# Designing a Nanobody Binder Against a CdiI Immunity Protein Domain

The target is the CdiI immunity protein domain-containing protein from Actinomycetes, and the binder is a nanobody; residues are numbered sequentially along each chain.

Target sequence: MHTQITYLASSYFHQDYDLEADSPLGVVELFRESEEPATAQALAAEITTLLASPDATEDRLAEIWLDEAQAAYDPRRDGVSVRDWLSQVAGALS

Starting nanobody sequence: EVQLQASGGGFVQPGGSLRLSCAASGSITSFPSVGWFRQAPGKEREFVSAIFTRKSDKSYYADSVKGRFTISRDNSKNTVYLQMNSLRAEDTATYYCAPRDAARYGDDSDYWGQGTQVTVSS

In silico complex, binder last:
């Protein structure tokens, strides 16, 4: 269960996320501005733990972000792997 | 459990104005953002506008309503408002307020409630 990643995806990367900001990282900035610091820290920690897992293949990460969390943004359309996208998210929250 | 209730609809002539209210049964900050949606008979429910409820108060709009509709909030009253100006016949619909992510749960979700009817006609 990836509670914080699912919360980011469902509440911020919904089907109209591109109306909220000019870029996907801009949506992450809105998350940081809108949520308590502890929530952002929990999300960053969850991502860091996930990316350190030996099971975190690109296919598994895509399943978590797109299928399980149902994010409407697919970073691979921008030429960005899901791994690199999640790393960028964690970096933006630090 | 916090519920949202839309009200304030009615009959109005083209070019007229209405203000809708979305009252929460508890703290509106239970949701990171609240949206307005509308559904005309025989059409799919569509997004209208949304506003962030916590630290950020950023708002955003569907292209069809930009410049005519204004979303706002008053957290002391746990209420989100939609000011609708320059109304057109195509704005006729049942309007719903719900957490921004409610569309992911389909038409049977408790998030949608009863809605409020807006009718724009001569």
């Amino acid at each position: 269960m990836h509670t914080q990643i699912t919360y980011l995806a469902s509440s911020y990367f919904h089907q109209d996320y591109d109306l909220e900001a000019d870029s996907p990282l801009g949506v992450v900035e809105l998350f940081r501005e809108s949520e308590e610091p502890a929530t952002a820290q929990a999300l960053a920690a969850e991502i860091t733990t996930l990316l350190a897992s030996p099971d975190a293949t690109e296919d598994r990460l895509a399943e978590i972000w797109l299928d399980e969390a149902q994010a409407a943004y697919d970073p691979r359309r921008d030429g960005v792997s899901v791994r690199d996208w999640l790393s960028q998210v964690a970096g933006a929250l630090s | 459990e916090v519920q949202l209730q839309a009200s304030g609809g009615g009959f109005v002539q083209p070019g007229g104005s209405l203000r809708l209210s979305c009252a929460a049964s508890g703290s509106i900050t239970s949701f990171p953002s609240v949206g307005w949606f509308r559904q005309a008979p025989g059409k799919e429910r569509e997004f209208v506008s949304a506003i962030f409820t916590r630290k950020s108060d950023k708002s955003y709009y569907a292209d069809s309503v930009k410049g005519r509709f204004t979303i706002s909030r008053d957290n002391s009253k746990n209420t989100v408002y939609l000011q609708m100006n320059s109304l057109r016949a195509e704005d006729t619909a049942t309007y719903y307020c719900a957490p921004r992510d409610a569309a992911r749960y389909g038409d049977d979700s408790d998030y949608w409630g009863q809605g409020t009817q807006v009718t724009v006609s001569s």

Everything below, contacts and effects alike, comes from computed structures and the predicted quality of their binding interfaces, not from laboratory measurement.

## Round 1: Lys55Gln and Asp101Leu

Round 1 pairs Lys55Gln in CDR2 with Asp101Leu in CDR3. Together they are expected to hurt, and the working design stays as it is. Lys55 lies against the target's Ser34 and Glu36, while Asp101 only grazes the target's Ser10 and Ser11. The model does not settle on a placement for the variant, so its new contacts cannot be read. One likely factor is that glutamine gives up the positive charge lysine holds near acidic Glu36.

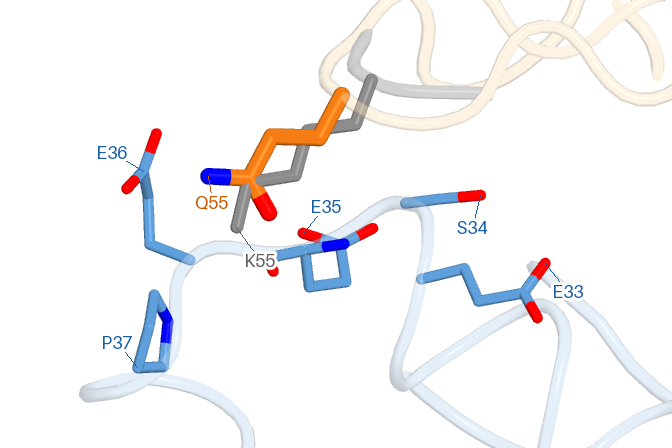
Close-up of Lys55Gln near the target's Glu33, Ser34, Glu35, Glu36 and Pro37, with the old side chain gray, the new one orange and the target's residues blue. Only one of the repeated predictions is pictured each time, with dashes for its possible hydrogen bonds; the discussion ignores those that don't recur across predictions.

## Round 2: Pro32Ile, Arg100Tyr and Arg104Gln

Round 2 combines Pro32Ile in CDR1 with Arg100Tyr and Arg104Gln in CDR3. The set is expected to hurt badly and is dropped. In the working design, Pro32 rests on the target's Tyr7 and Tyr12. Arg100 hydrogen-bonds to His14 and forms a salt bridge with Asp16, and Arg104 touches Ser10 while its side chain hydrogen-bonds to the backbone of Gln70. No reliable placement emerges for the mutant. The shorter, uncharged glutamine may not replace what Arg104 does, but the three mutations cannot be separated.

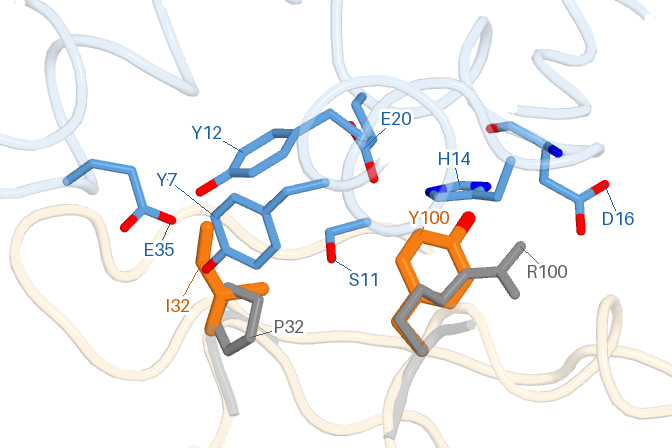
Close-up of Pro32Ile and Arg100Tyr, with the variant laid onto the earlier design's pose, near the target's Tyr7, Ser11, Tyr12, His14, Asp16, Glu20 and Glu35.

## Round 3: Pro32Ile and Arg104Met

Round 3 keeps Pro32Ile but puts methionine at position 104, as Arg104Met. Again a large loss is expected, and the working design is unchanged. The contacts at stake are those of Pro32 with the target's two tyrosines and of Arg104 with Ser10 and Gln70. Methionine has length but no polar group to hydrogen-bond with the Gln70 backbone, which probably contributes. Because the model is unsure where the variant sits, the share owed to Pro32Ile stays open.

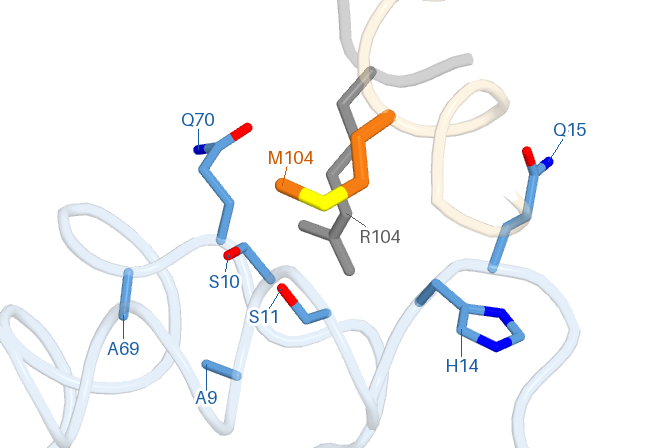
Close-up of Arg104Met near the target's Ala9, Ser10, Ser11, His14, Gln15, Ala69 and Gln70.

## Round 4: Lys55Arg and Ala103Tyr

Round 4 tests Lys55Arg in CDR2 alongside Ala103Tyr in CDR3. This pair is expected to help, and both mutations enter the working design. Arg55 keeps the contacts with the target's Ser34 and Glu36, and adds a salt bridge to Glu36 and a side-chain hydrogen bond to the backbone of Glu35. Its own backbone also hydrogen-bonds with that of Ser34. At position 103, alanine merely brushed Gln15, whereas tyrosine lies against both His14 and Gln15. A positive charge plausibly suits this acidic stretch of the target, though the round does not show which mutation matters more.

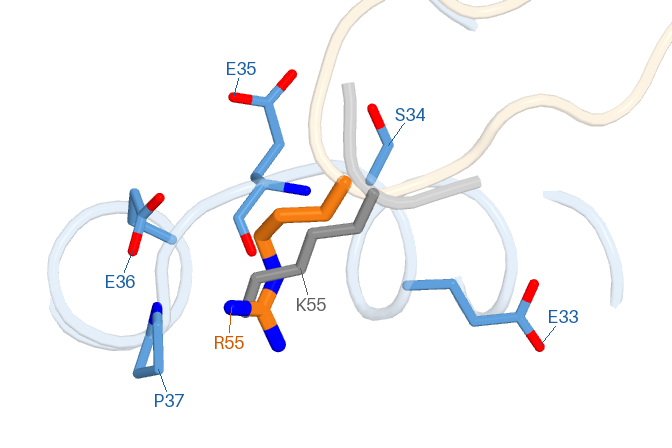
Close-up of Lys55Arg near the target's Glu33, Ser34, Glu35, Glu36 and Pro37.

## Round 5: Ser56Asp and Arg104Asn

Round 5 brings Ser56Asp in CDR2 and Arg104Asn in CDR3. The predicted effect is strongly harmful, so neither is kept. Ser56 sits against the target's Ser34, and Arg104 against Ser10. The variant has no dependable pose to compare. Aspartate would place a negative charge in a neighborhood that already holds the target's Glu33, Glu35 and Glu36, a likely source of repulsion; the loss of Arg104 may count as well.

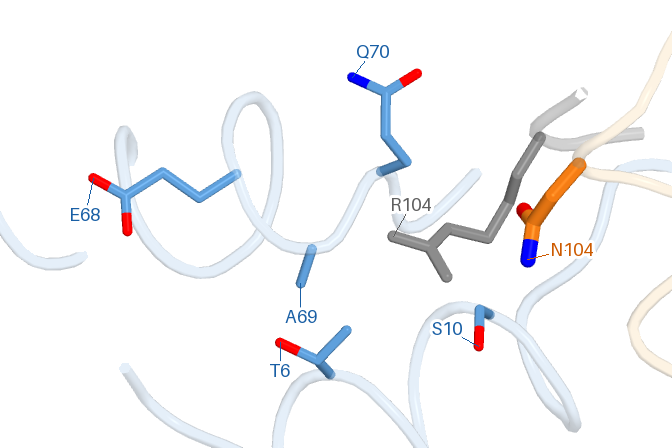
Close-up of Arg104Asn near the target's Thr6, Ser10, Glu68, Ala69 and Gln70.

## Round 6: Arg100Pro and Tyr103Pro

Round 6 places two prolines in CDR3, Arg100Pro and Tyr103Pro. Here a large improvement is expected, and both are carried forward. On paper the contacts look poorer. Arg100 gives up its hydrogen bond to the target's His14 and its salt bridges with Asp16 and Glu20, leaving Pro100 resting on His14 alone. Pro103 only skims Gln15. Elsewhere, the binder's framework Tyr60 gains hydrogen bonds to His14 and Glu20 and contact with Leu19, while Phe52 loses its contact with Ser34. The changes at Tyr60 may help, but the contacts do not fully explain so large a gain.

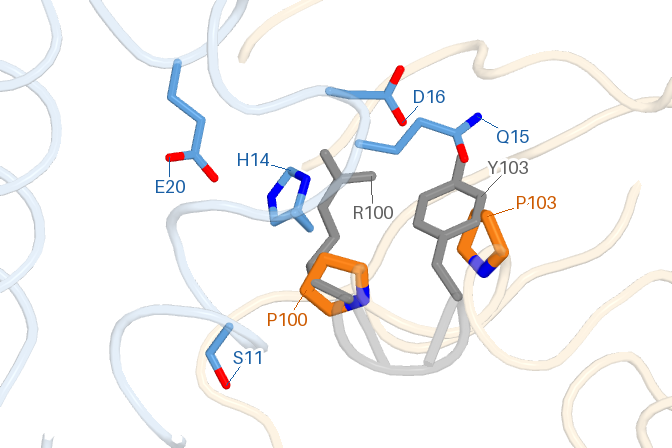
Close-up of Arg100Pro and Tyr103Pro near the target's Ser11, His14, Gln15, Asp16 and Glu20.

## Round 7: Phe52Tyr and Pro103Tyr

Round 7 joins Phe52Tyr in CDR2 with Pro103Tyr, which restores tyrosine in CDR3. The pair is expected to hurt, and the working design keeps Phe52 and Pro103. Phe52 nestles among the target's Tyr12, Glu20 and Leu30; Tyr52 stays on Tyr12 and Leu30 and hydrogen-bonds to Glu20. Tyr103 gains contact with Gln15 and Asp16, plus a hydrogen bond to Asp16. Arg104 now hydrogen-bonds to the side chain of Gln70 instead of its backbone. With so much gained, the contacts alone do not account for the decline.

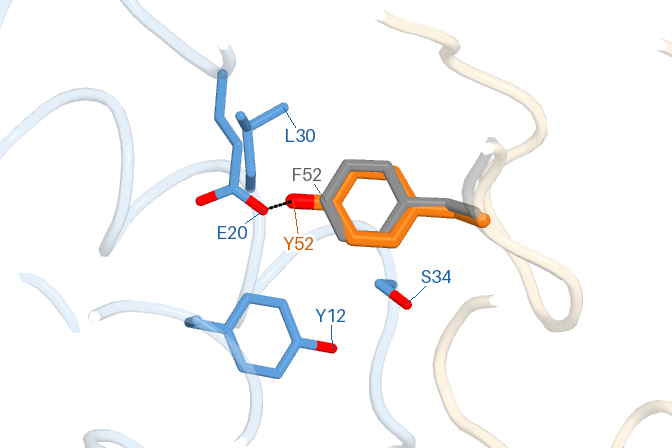
Close-up of Phe52Tyr near the target's Tyr12, Glu20, Leu30 and Ser34.

## Round 8: Arg55Pro and Lys58Ile

Round 8 changes two CDR2 positions, with Arg55Pro and Lys58Ile. Together they are expected to do severe harm, and both are rejected. Arg55 loses its hydrogen bonds and its contacts with the target's Glu35 and Glu36, leaving Pro55 just grazing Glu33 and Ser34. Lys58 had a salt bridge with Glu33; Ile58 keeps only the contact with Leu30. Removing two positive charges from an acidic surface is the likeliest reason. Contacts made by the binder's Ser56, Pro100 and Arg104 also weaken, while Arg54 picks up Ser34.

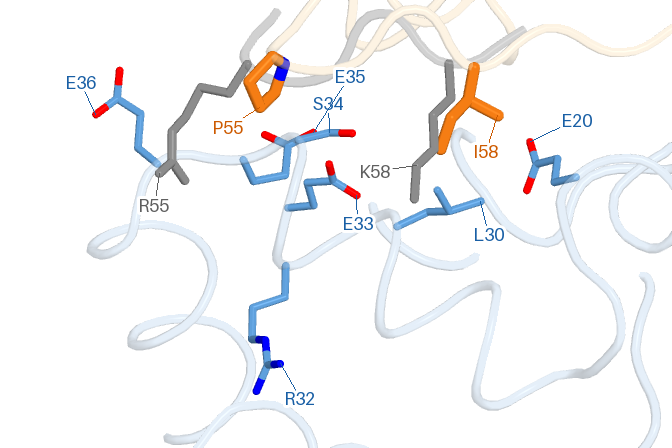
Close-up of Arg55Pro and Lys58Ile near the target's Glu20, Leu30, Arg32, Glu33, Ser34, Glu35 and Glu36.

## Round 9: Pro100Arg and Asp101Ile

Round 9 returns arginine to position 100 with Pro100Arg and adds Asp101Ile next to it in CDR3. A steep decline is expected, and the working design stands. Arg100 recovers its hydrogen bond to the target's His14 and its salt bridges with Asp16 and Glu20. Yet Ile101 barely meets Ser10, where Asp101 had made firm contact, and Arg104 loses both Ser10 and its hydrogen bonds to the backbone of Ala69 and Gln70. The loss around Arg104 probably outweighs the recovered charge pairs.

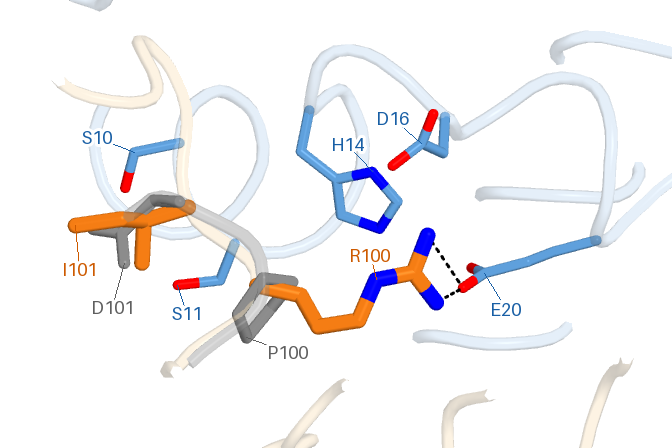
Close-up of Pro100Arg and Asp101Ile near the target's Ser10, Ser11, His14, Asp16 and Glu20.

## Round 10: Phe52Ser, Asp101Thr and Pro103Leu

Round 10 tries Phe52Ser in CDR2 with Asp101Thr and Pro103Leu in CDR3. The trio is expected to hurt a great deal and is discarded. Phe52 fills space beside the target's Tyr12, Glu20 and Leu30, Asp101 touches Ser10, and Pro103 skims Gln15. The mutant's position is too uncertain to describe. Serine is small and polar, so it likely leaves much of Phe52's contact surface unfilled, but the other two mutations may share the blame.

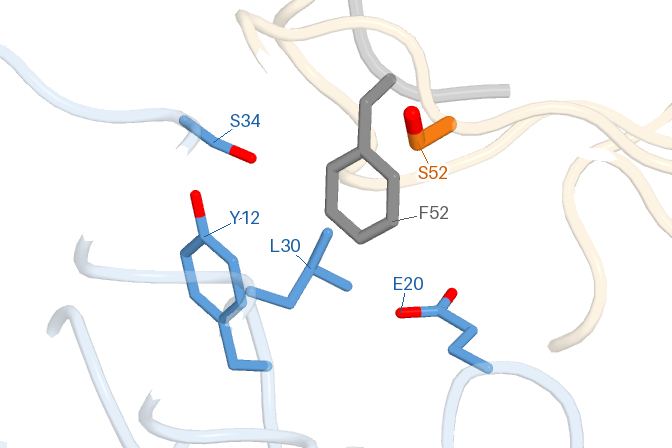
Close-up of Phe52Ser near the target's Tyr12, Glu20, Leu30 and Ser34.

## Round 11: Arg54Leu, Pro100Gln and Asp101Tyr

Round 11 sets Arg54Leu in CDR2 beside Pro100Gln and Asp101Tyr in CDR3. Another large loss is expected, and nothing is carried forward. Arg54 hydrogen-bonds to the target's Tyr7 and forms a salt bridge with Glu35; Pro100 rests on His14 and Asp101 on Ser10. The variant's pose cannot be trusted. Leucine can make neither the hydrogen bond nor the salt bridge, a plausible part of the cost.

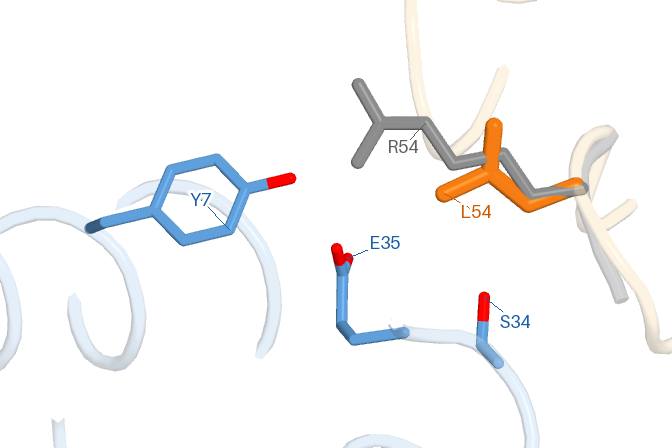
Close-up of Arg54Leu, with the variant laid onto the earlier design's pose, near the target's Tyr7, Ser34 and Glu35.

## Round 12: Asp57Ser and Pro100Arg

Round 12 couples Asp57Ser in CDR2 with Pro100Arg in CDR3. The combination is expected to hurt strongly, so Asp57 and Pro100 remain. Position 57 has no lasting contact with the target before or after. Arg100 stays against the target's His14 and regains salt bridges with Asp16 and Glu20, but Tyr60 loses its hydrogen bond to His14 and its contact with Leu19. That disturbance may offset the new charge pairs, though it hardly explains the full size of the drop.

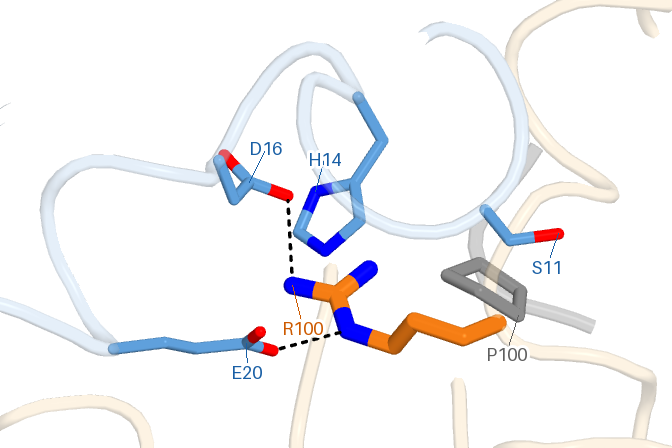
Close-up of Pro100Arg near the target's Ser11, His14, Asp16 and Glu20.

## Round 13: Phe52Tyr and Arg104Thr

Round 13 revisits Phe52Tyr in CDR2, now with Arg104Thr in CDR3. The change is expected to hurt, and the working design holds. Tyr52 keeps all of Phe52's contacts, adds the target's Ser34 and hydrogen-bonds to Glu20, while Tyr60 loses its own hydrogen bond to Glu20. The greater change is at position 104: arginine's contact with Ser10 and hydrogen bonds to the backbone of Ala69 and Gln70 disappear, and Thr104 only brushes Gln15. Threonine is probably too short to stand in for arginine.

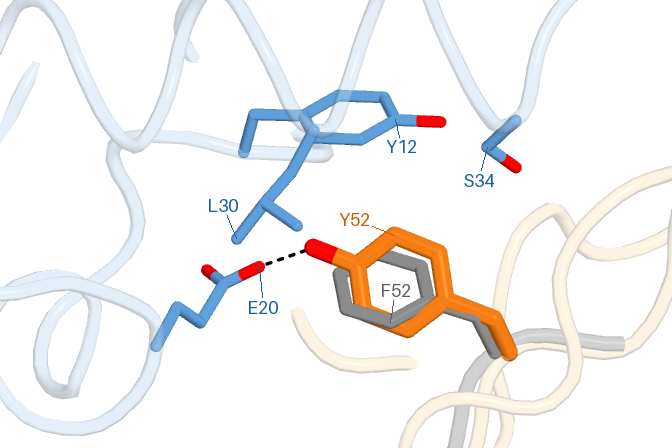
Close-up of Phe52Tyr near the target's Tyr12, Glu20, Leu30 and Ser34.

## Round 14: Pro32Val, Arg54Lys and Lys58Asp

Round 14 applies Pro32Val in CDR1 with Arg54Lys and Lys58Asp in CDR2. The three are expected to hurt, and none is kept. Val32 touches the same target residues as Pro32: Tyr7, Ser11 and Tyr12. Lys54, however, loses the hydrogen bond to Tyr7 and the salt bridge with Glu35. Asp58 still meets Leu30 but swaps a salt bridge with Glu33 for a like charge nearby, and that repulsion is a reasonable suspect. Arg104 shifts too, gaining contact with Gln70 and losing its hydrogen bond to the Ala69 backbone.

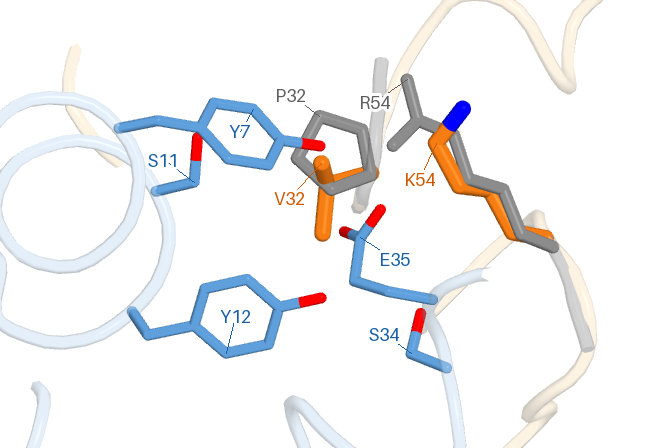
Close-up of Pro32Val and Arg54Lys near the target's Tyr7, Ser11, Tyr12, Ser34 and Glu35.

## Round 15: Asp101Lys, Pro103Tyr and Gly106Ser

Round 15 alters CDR3 at three places, with Asp101Lys, Pro103Tyr and Gly106Ser. The set is expected to help, and all three join the working design. Tyr103 lies against the target's His14, Gln15 and Asp16 and hydrogen-bonds to Asp16, where Pro103 had only skimmed Gln15. Lys101 leaves Ser10 without finding a stable partner, and position 106 touches nothing before or after. Pro100 loses His14, and Arg104 its hydrogen bond to the Gln70 backbone. The larger, aromatic Tyr103 is the likeliest contributor, but the round does not isolate it.

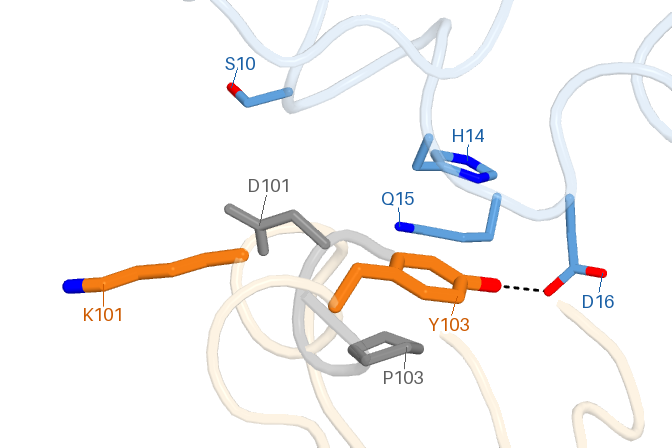
Close-up of Pro103Tyr and Asp101Lys near the target's Ser10, His14, Gln15 and Asp16.

## Round 16: Phe52Tyr and Lys58Ser

Round 16 mutates CDR2 twice, with Phe52Tyr and Lys58Ser. Little net effect is expected, and the working design is left alone. Tyr52 stays on the target's Tyr12 and Leu30 and trades contact with Glu20 for a hydrogen bond to it. Ser58 gives up lysine's side-chain hydrogen bond to the Glu20 backbone and barely reaches Leu30. The gain at one position may roughly balance the loss at the other.

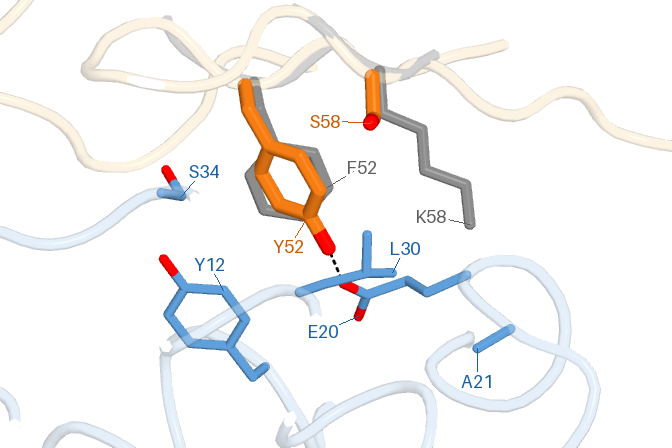
Close-up of Phe52Tyr and Lys58Ser near the target's Tyr12, Glu20, Ala21, Leu30 and Ser34.

## The Resulting Design

The best design overall is the one formed in round 15. It differs from the start by Lys55Arg, Arg100Pro, Asp101Lys, Ala103Tyr and Gly106Ser, and is predicted to be far better than the starting nanobody.

Final nanobody sequence: EVQLQASGGGFVQPGGSLRLSCAASGSITSFPSVGWFRQAPGKEREFVSAIFTRRSDKSYYADSVKGRFTISRDNSKNTVYLQMNSLRAEDTATYYCAPPKAYRYSDDSDYWGQGTQVTVSS

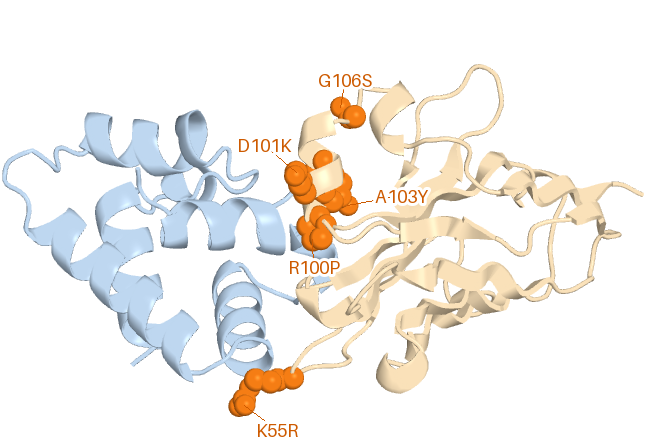
The whole final complex, with the target pale blue, the binder pale orange and the side chains that differ from the start shown as orange spheres.

## What This Target Wants from a Binder

The predictions favor a positively charged CDR2 facing the target's acidic stretch, Glu33 to Glu36. Arginine suits positions 54 and 55, where every other replacement tried belongs to a losing set. Negative charge at 56 or 58 looks unwise. Position 58 is less clear, since serine there, paired with Tyr52, costs little overall.

Position 52 calls for a large aromatic side chain against Tyr12 and Leu30. Phenylalanine is the safe choice; tyrosine never improves the outcome, but is never tested alone. Pro32 is also best kept, although its replacements always arrive with other mutations.

In CDR3, Arg104 reaches Ser10 and the backbone near Ala69 and Gln70. Glutamine, methionine, asparagine and threonine all fall in losing sets, so a long, charged side chain seems to matter. Proline is favored at 100 even though arginine makes more visible contacts, a reminder that counting salt bridges can mislead. Tyrosine at 103 can engage His14, Gln15 and Asp16, but its benefit depends on the accompanying mutations. At 101, lysine appears in a winning set, while leucine, isoleucine, threonine and tyrosine appear only in losing ones; none is isolated, so that lesson remains tentative.